Client: The target is a dioxygenase, with this sequence: MTQGPRVYGSERDDPAPGPQPGRDYRELTGGPLDGQLIEVTGWTEEDITTGAYLITPHSAFGPGGRASYGPTFSRPDGPWVWEGDVP

The starting design is a 92-residue minibinder: SVPVYVYINVDEEEGRVTISLEFDEGKVKDPKEATLPIARHAKKVLKNFRGSYEEGKRRLVEALRKVAAPYGLEVPDEVSINMSKEYWDSLQ

Modelled complex:
């Protein structure tokens, strides 16, 4: 069995970097965080539908840069797709 | 106050939204600190508002003005949205 998906923001040496029971997640598709999960436990429906700007050194702008993710208009409850990078 | 021009591009095939801002960064103390709240709020309004295309555009300008004001930025009456009314209506 290969590694399961990593949760965005888990530390490199985290022994359990994957999703945990009782928490809510959205899949990140495309871009620098492709294949990871973002935890949205306790987020409002409006905030989940909006998405987020996620800090990652793997964006086009390097350390301190951000990747934009959010669901598509047609699938507001679907995976968060990459919407480009920002500084 | 410094004008900020907001450009919203929608890829109607993929349903993706890209927000970009244009303003004189030399006249703003921390341009990066101002950019993210405005861009995120634009995305929030666009993805969550339900109603007519015209009302959505009006609601967007109103909301962005409130978010931009603390940063000394002024949003003009018109925001550039590269999204057809037909596409918007299909989402409702």
């Amino acid at each position: 069995m290969t590694q399961g998906p990593r949760v965005y923001g888990s530390e490199r040496d985290d022994p359990a970097p994957g999703p945990q029971p009782g928490r809510d997640y959205r899949e990140l598709t495309g871009g620098p965080l492709d294949g990871q999960l973002i935890e949205v436990t306790g987020w409002t429906e409006e905030d989940i539908t909006t998405g987020a700007y996620l800090i990652t050194p793997h964006s086009a702008f390097g350390p301190g840069g951000r990747a934009s993710y959010g669901p598509t208009f047609s699938r507001p409850d679907g995976p968060w797709v990459w919407e480009g990078d920002v500084p | 106050s410094v004008p900020v021009y907001v450009y919203i591009n929608v890829d109607e095939e993929e349903g993706r939204v890209t927000i970009s801002l244009e303003f004189d960064e030399g006249k703003v103390k921390d341009p990066k600190e101002a950019t993210l709240p405005i861009a995120r709020h634009a995305k929030k309004v666009l993805k969550n508002f339900r109603g007519s295309y015209e009302e959505g555009k009006r609601r967007l300008v109103e909301a962005l003005r409130k978010v931009a004001a603390p940063y000394g930025l002024e949003v003009p009456d018109e925001v550039s949205i590269n999204m057809s009314k037909e596409y918007w209506d299909s989402l409702q």

Consultant: All the structures and binding changes here are computational predictions rather than measurements.

Client: What does N48→Q do in the binder's first helix?

Consultant: N48 hydrogen bonds to the target's E46 backbone and to T50, and rests against E46 and T49. The substitution is predicted to impair binding. Glutamine keeps the E46 contacts but loses T49 and T50, probably because it is too long for the spot, although binder K47 gains a bond to the T49 backbone. The starting design remains the baseline, the best design so far.

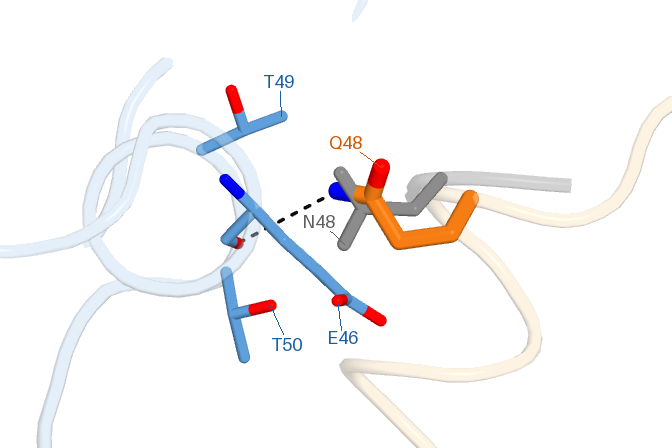
N48→Q beside target E46, T49 and T50, with the old side chain gray, the new one orange and target residues blue. These views use one predicted model apiece and draw its polar contacts as dashes; the text follows the consensus of the predictions, so the two can differ.

Client: How about E14→L, in a binder loop?

Consultant: E14 only grazes target T72. Leucine is predicted to impair binding severely, and no reliable bound arrangement emerges. That faint original contact doesn't explain so large an effect.

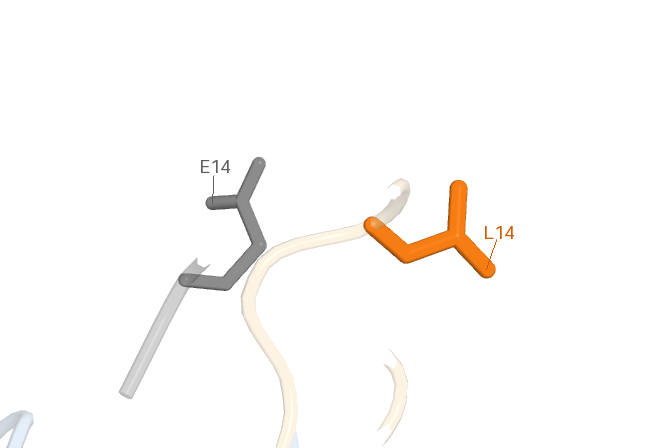
E14→L overlaid on the baseline pose, with no target residue near enough to draw.

Client: And G15→Y, in the second strand?

Consultant: G15 makes a backbone-to-backbone hydrogen bond with target F73. This candidate is predicted to impair binding greatly, leaving the binder's placement uncertain. Such a close backbone approach may depend on glycine's small size and flexibility.

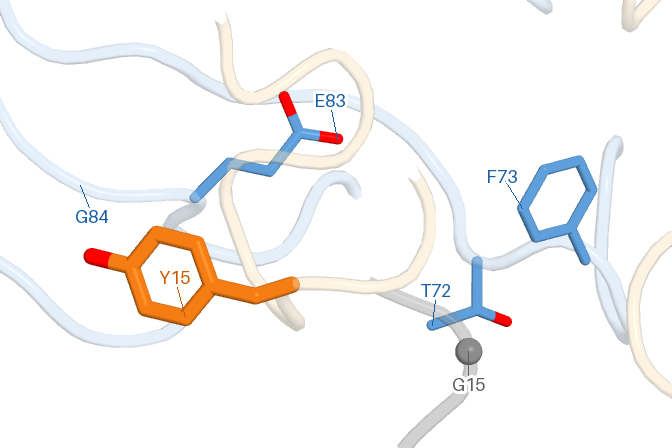
G15→Y overlaid on the baseline pose, near target T72, F73, E83 and G84.

Client: What happens with V10→K and K47→L together?

Consultant: V10, in the first strand, leans on target F73. K47, in the first helix, touches target T49 and T50, bonds to the P71 backbone and forms a salt bridge with E83. The pair is predicted to impair binding sharply, with no dependable complex. Either placing a charge by the aromatic ring or removing the salt bridge could be responsible.

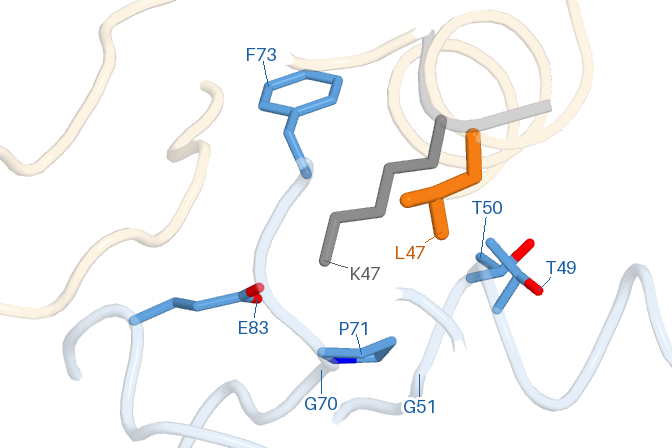
K47→L overlaid on the baseline pose, with target residues including T49, T50, P71, F73 and E83.

Client: What about V17→Y with K43→S?

Consultant: V17, in the second strand, contacts target F73. K43, in the first helix, bonds to the target's T50 and Y69 backbones and to S68, lies against T50 and pairs with E83. Binding is predicted to be heavily impaired, and the binder has no convincing placement. Serine is probably too short to serve lysine's partners, and tyrosine may crowd F73, but their effects can't be separated.

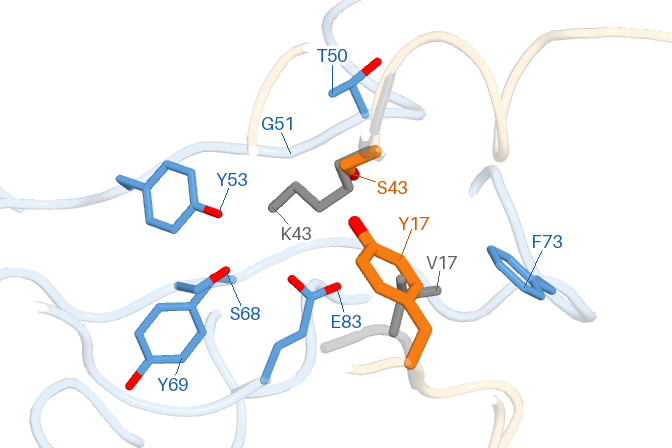
K43→S and V17→Y, with target residues including T50, S68, Y69, F73 and E83.

Client: How does R40→Y fare?

Consultant: R40, in the first helix, forms a salt bridge with target D47 and touches T50 and Y53. Tyrosine is predicted to improve binding, so this candidate becomes the baseline. Y40 hydrogen bonds to D47 and sits against T50, while binder R16 gains a bond to the target's W82 backbone. A rigid ring tipped with a hydroxyl may suit this partly polar surface better than a flexible, charged chain.

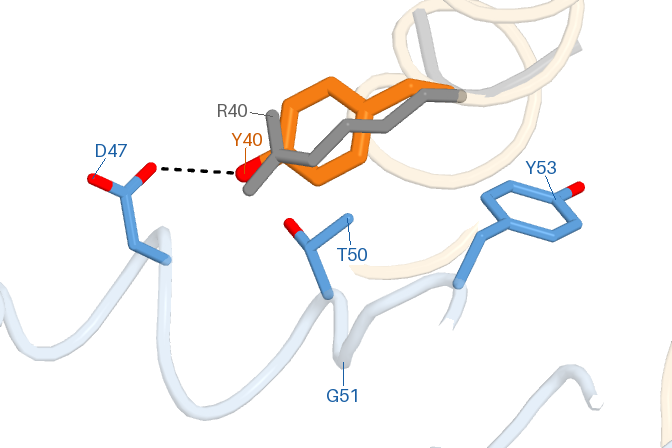
R40→Y beside target D47, T50, G51 and Y53.

Client: And L91→Y, in the third helix?

Consultant: L91 rests on target F73. Predicted binding is essentially unchanged, so leucine stays. Tyrosine reaches target F73 and S74, and binder Y87 also meets F73, but binder V10 and V17 lose that ring, and R16 shifts from target V81 to E83. The gains and losses plausibly cancel.

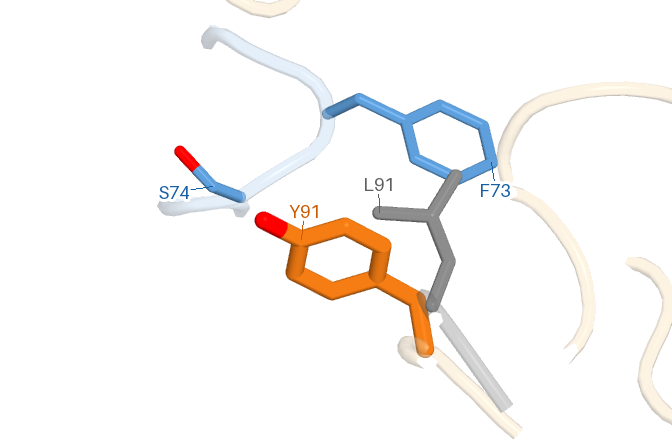
L91→Y beside target F73 and S74.

Client: What does K43→Y do?

Consultant: In this baseline, K43 has its polar links to target T50, S68, Y69 and E83, and also lies along Y53. The substitution is predicted to impair binding drastically, and no trustworthy pose results. A bulky, neutral ring probably cannot replace an ammonium group surrounded by oxygen atoms.

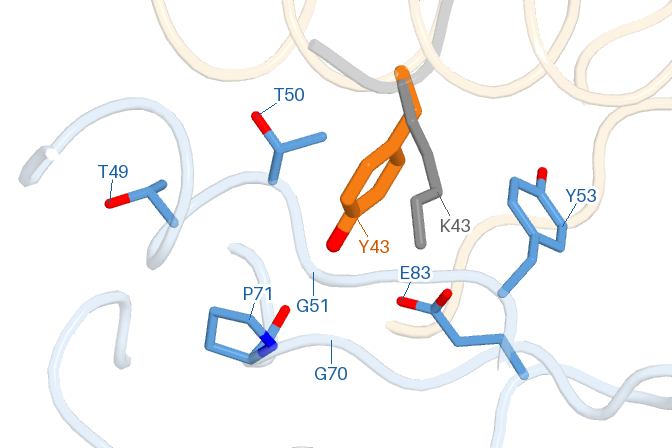
K43→Y overlaid on the baseline pose, with target residues including T50, Y53 and E83.

Client: How about V17→N combined with K47→L?

Consultant: Both old residues touch target F73, and K47 also engages T49, T50, the P71 backbone and E83. Together the substitutions are predicted to impair binding strongly. N17 only skims F73 and E83, while L47 keeps the nonpolar contacts but loses the hydrogen bond and salt bridge. Binder K43 also lets go of target S68, though binder M83 reaches F73. The cost may come from lost charge pairing, poorer cover of F73, or both.

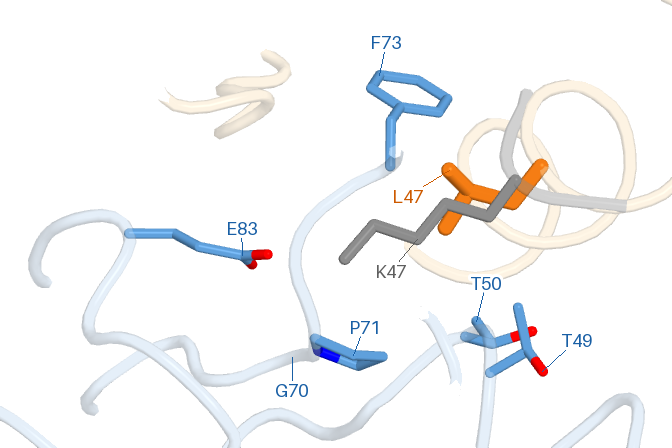
K47→L among target T49, T50, G70, P71, F73 and E83.

Client: What about E14→Y with R16→A?

Consultant: E14 brushes target T72, while R16, in the second strand, touches V81 and bonds to the W82 backbone. Binding is predicted to stay about level, and the baseline is kept. Y14 remains at the fringe of T72, and A16 scarcely reaches V81 and E83. Unless the changes offset each other, neither original side chain seems essential, so lost charge alone is an unlikely explanation for E14→L.

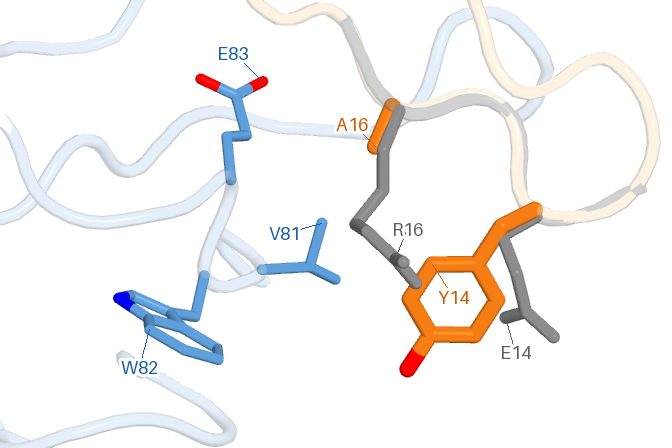
R16→A and E14→Y, with target V81, W82 and E83.

Client: And L21→I with Y40→R?

Consultant: L21, in the second strand, has no persistent target contact, while Y40 bonds to target D47 and touches T50. This candidate is predicted to impair binding. I21 makes no lasting contact either, R40 only brushes T50 and Y53, and binder R16 loses its bond to target W82. Given the earlier R40→Y result, the reversal is the likelier cause.

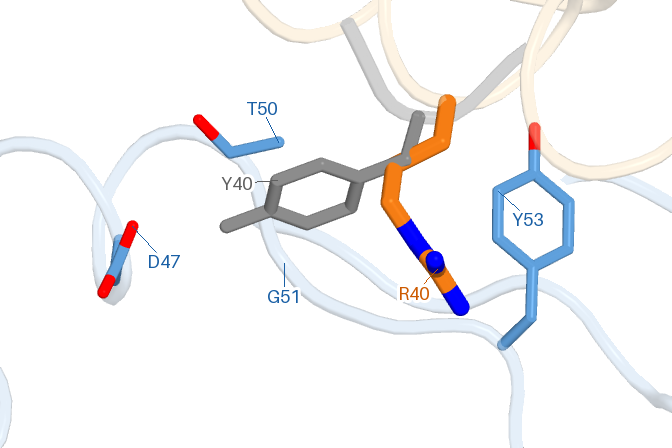
Y40→R beside target D47, T50, G51 and Y53.

Client: What comes of V17→P with G26→S?

Consultant: V17 lies against target F73, and G26, in a loop, has no stable contact with the target. The pair is predicted to improve binding, and both enter the baseline. P17 keeps F73 and also touches target E83, while S26 still has no regular partner. Proline may stiffen the strand in a useful shape, but neither substitution can be credited alone.

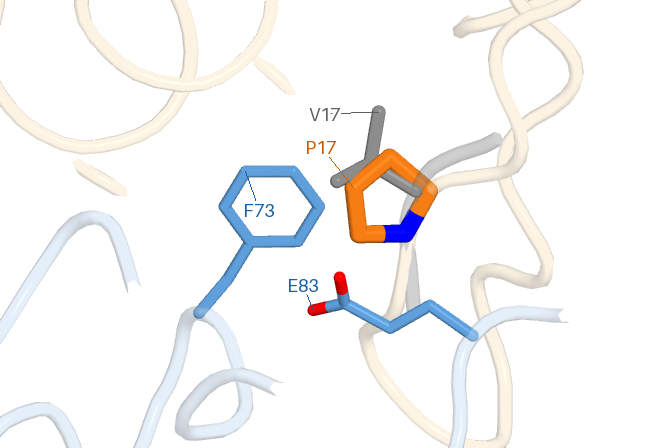
V17→P beside target F73 and E83.

Client: What does K47→R do?

Consultant: K47 lies across target T49, T50 and F73, bonding to the P71 backbone and pairing with E83. Arginine is predicted to impair binding substantially. Yet it keeps those contacts, adds a bond to the T49 backbone and presses against G70 and P71. Elsewhere, binder K43 gains target Y53 and binder R16 loses target V81. The contacts don't account for the size of the drop, though the larger group may fit with strain.

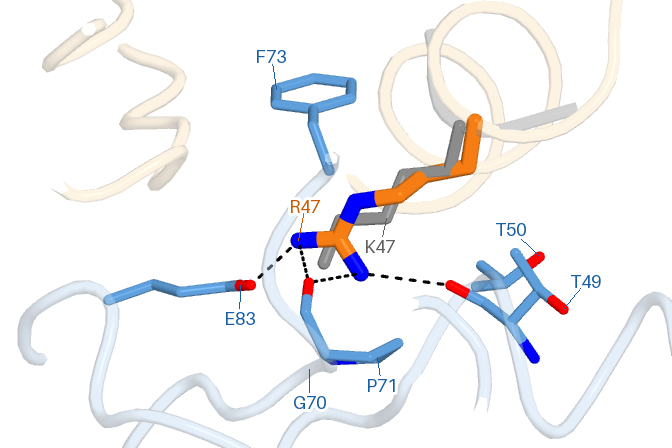
K47→R among target T49, T50, G70, P71, F73 and E83.

Client: How about A39→M, in the first helix?

Consultant: A39 touches target Y53. Binding is predicted to improve with methionine, which joins the baseline. M39 spans target Y53 and V86, probably filling nonpolar space that alanine cannot reach. Nearby, binder K43 gains contact with Y53 as binder Y40 loses it, and binder K44 gains a salt bridge to target D47.

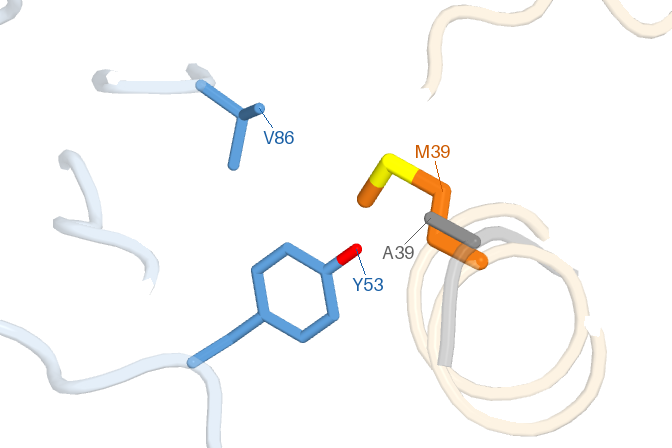
A39→M beside target Y53 and V86.

Client: And K44→R with N48→H, in the same helix?

Consultant: K44 touches target E46 and T50 and pairs with D47, while N48 engages E46, T49 and T50. The combination is predicted to impair binding. Both new residues preserve those contacts, and R44 adds a salt bridge to E46, but binder K47 loses target T49. Extra bulk may disturb the local fit, although the contacts offer no clear explanation.

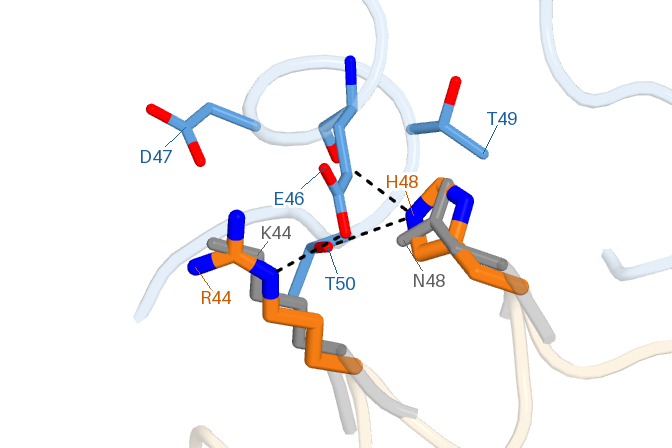
N48→H and K44→R beside target E46, D47, T49 and T50.

Client: What happens with K43→R?

Consultant: K43 links the target's T50 and Y69 backbones, S68 and E83, and rests along T50 and Y53. The prediction is that arginine impairs binding. It keeps the same partners, while binder K44 loses target T50. The setback is milder than with tyrosine, suggesting that positive charge matters here and that lysine's slimmer shape fits better.

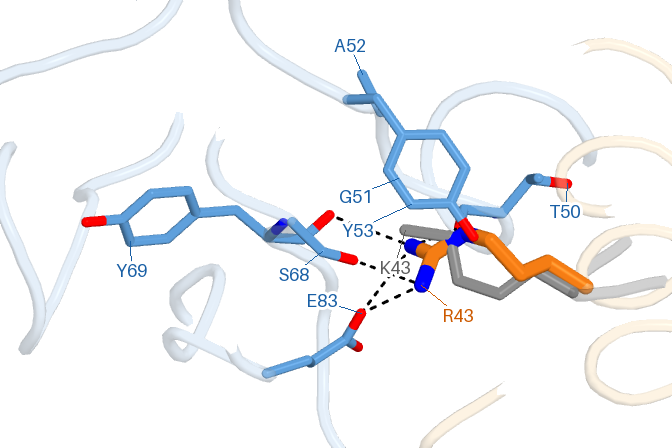
K43→R with target residues including T50, Y53, S68, Y69 and E83.

Client: How does V10→Y fare?

Consultant: V10 sits against target F73. Tyrosine is predicted to impair binding severely. It finds no consistent target contact, and the binder also loses G15's backbone bond to F73, L46's contact with that ring and R16's bond to target W82. The larger side chain probably disrupts the pocket around F73.

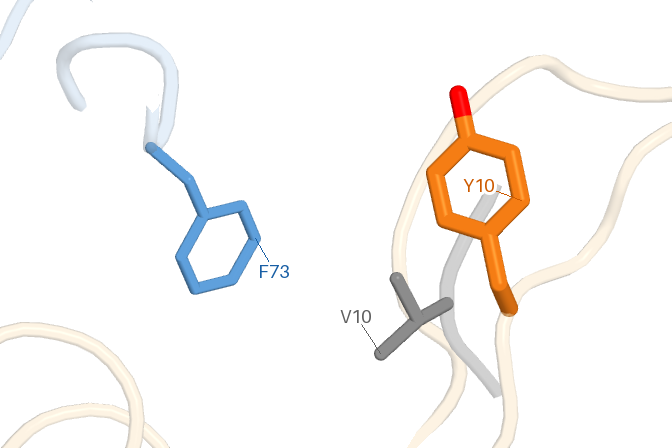
V10→Y with target F73.

Client: What about Y40→Q with N48→E?

Consultant: Y40 bonds to target D47 and touches T50, and N48 bonds to T50 and the E46 backbone. This candidate is predicted to impair binding greatly. Q40 turns to the target's G51 backbone and Y53, while E48 loses the hydrogen bonds and puts a negative charge beside E46. Binder R16 and K44 lose their links to target W82 and D47, respectively. Charge repulsion is a plausible contributor, as is losing the tyrosine.

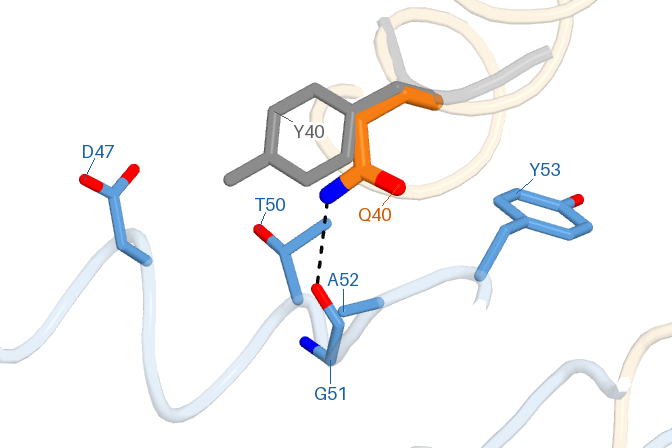
Y40→Q among target D47, T50, G51, A52 and Y53.

Client: And M39→L?

Consultant: M39 covers target Y53 and V86. Leucine is predicted to leave binding about the same, so methionine stays. L39 reaches both residues too, while binder K43 gains a bond to the target's A52 backbone and binder K44 loses its salt bridge with D47. Either sizeable nonpolar side chain seems to serve.

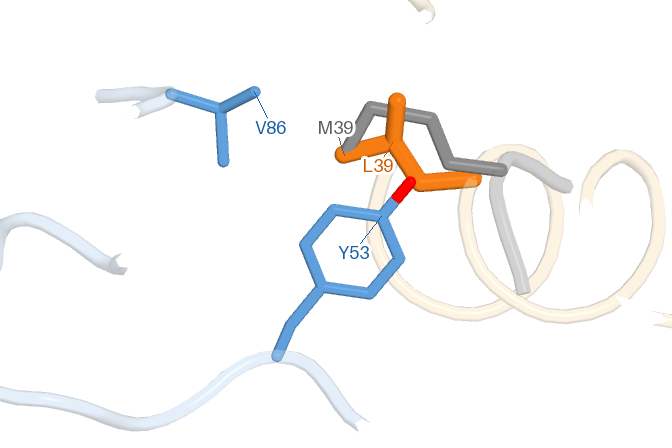
M39→L beside target Y53 and V86.

Client: Which design is best overall?

Consultant: The one carrying V17→P, G26→S, A39→M and R40→Y, which together are predicted to improve binding greatly over the start. Its sequence is: SVPVYVYINVDEEEGRPTISLEFDESKVKDPKEATLPIMYHAKKVLKNFRGSYEEGKRRLVEALRKVAAPYGLEVPDEVSINMSKEYWDSLQ

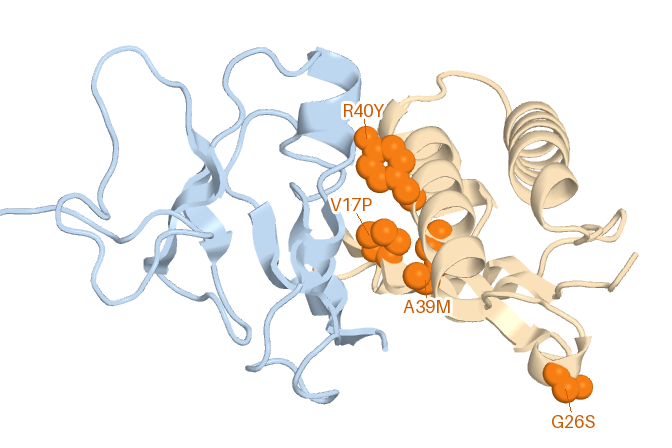
The whole final complex, with the target pale blue, the binder pale orange and side chains that differ from the start as orange spheres.

Client: What does this target want from a binder?

Consultant: The predictions favor a first helix with closely fitted polar side chains. Lysines at binder positions 43 and 47 pair with target E83 and bond to its neighbouring strands' and loops' backbone atoms, and asparagine at 48 meets target E46 and T50. Tyrosine is favored at 40, against target D47 and T50, and methionine or leucine at 39, over Y53 and V86.

They also favor a snug pocket around target F73, made from binder V10, P17, L46, Y87 and L91, with G15 supplying a backbone bond. Proline's benefit is seen only alongside S26. Position 91 tolerates tyrosine, and R16 appears dispensable, at least alongside Y14.

The predictions argue against bulky rings at 10, 15 or 43, and against replacing lysine at 43 or 47, even with arginine. Longer side chains at 48 also look unfavorable, probably more so if they bring negative charge near target E46. Added contacts alone are a poor guide, since a larger residue can touch more of this target and still impair predicted binding.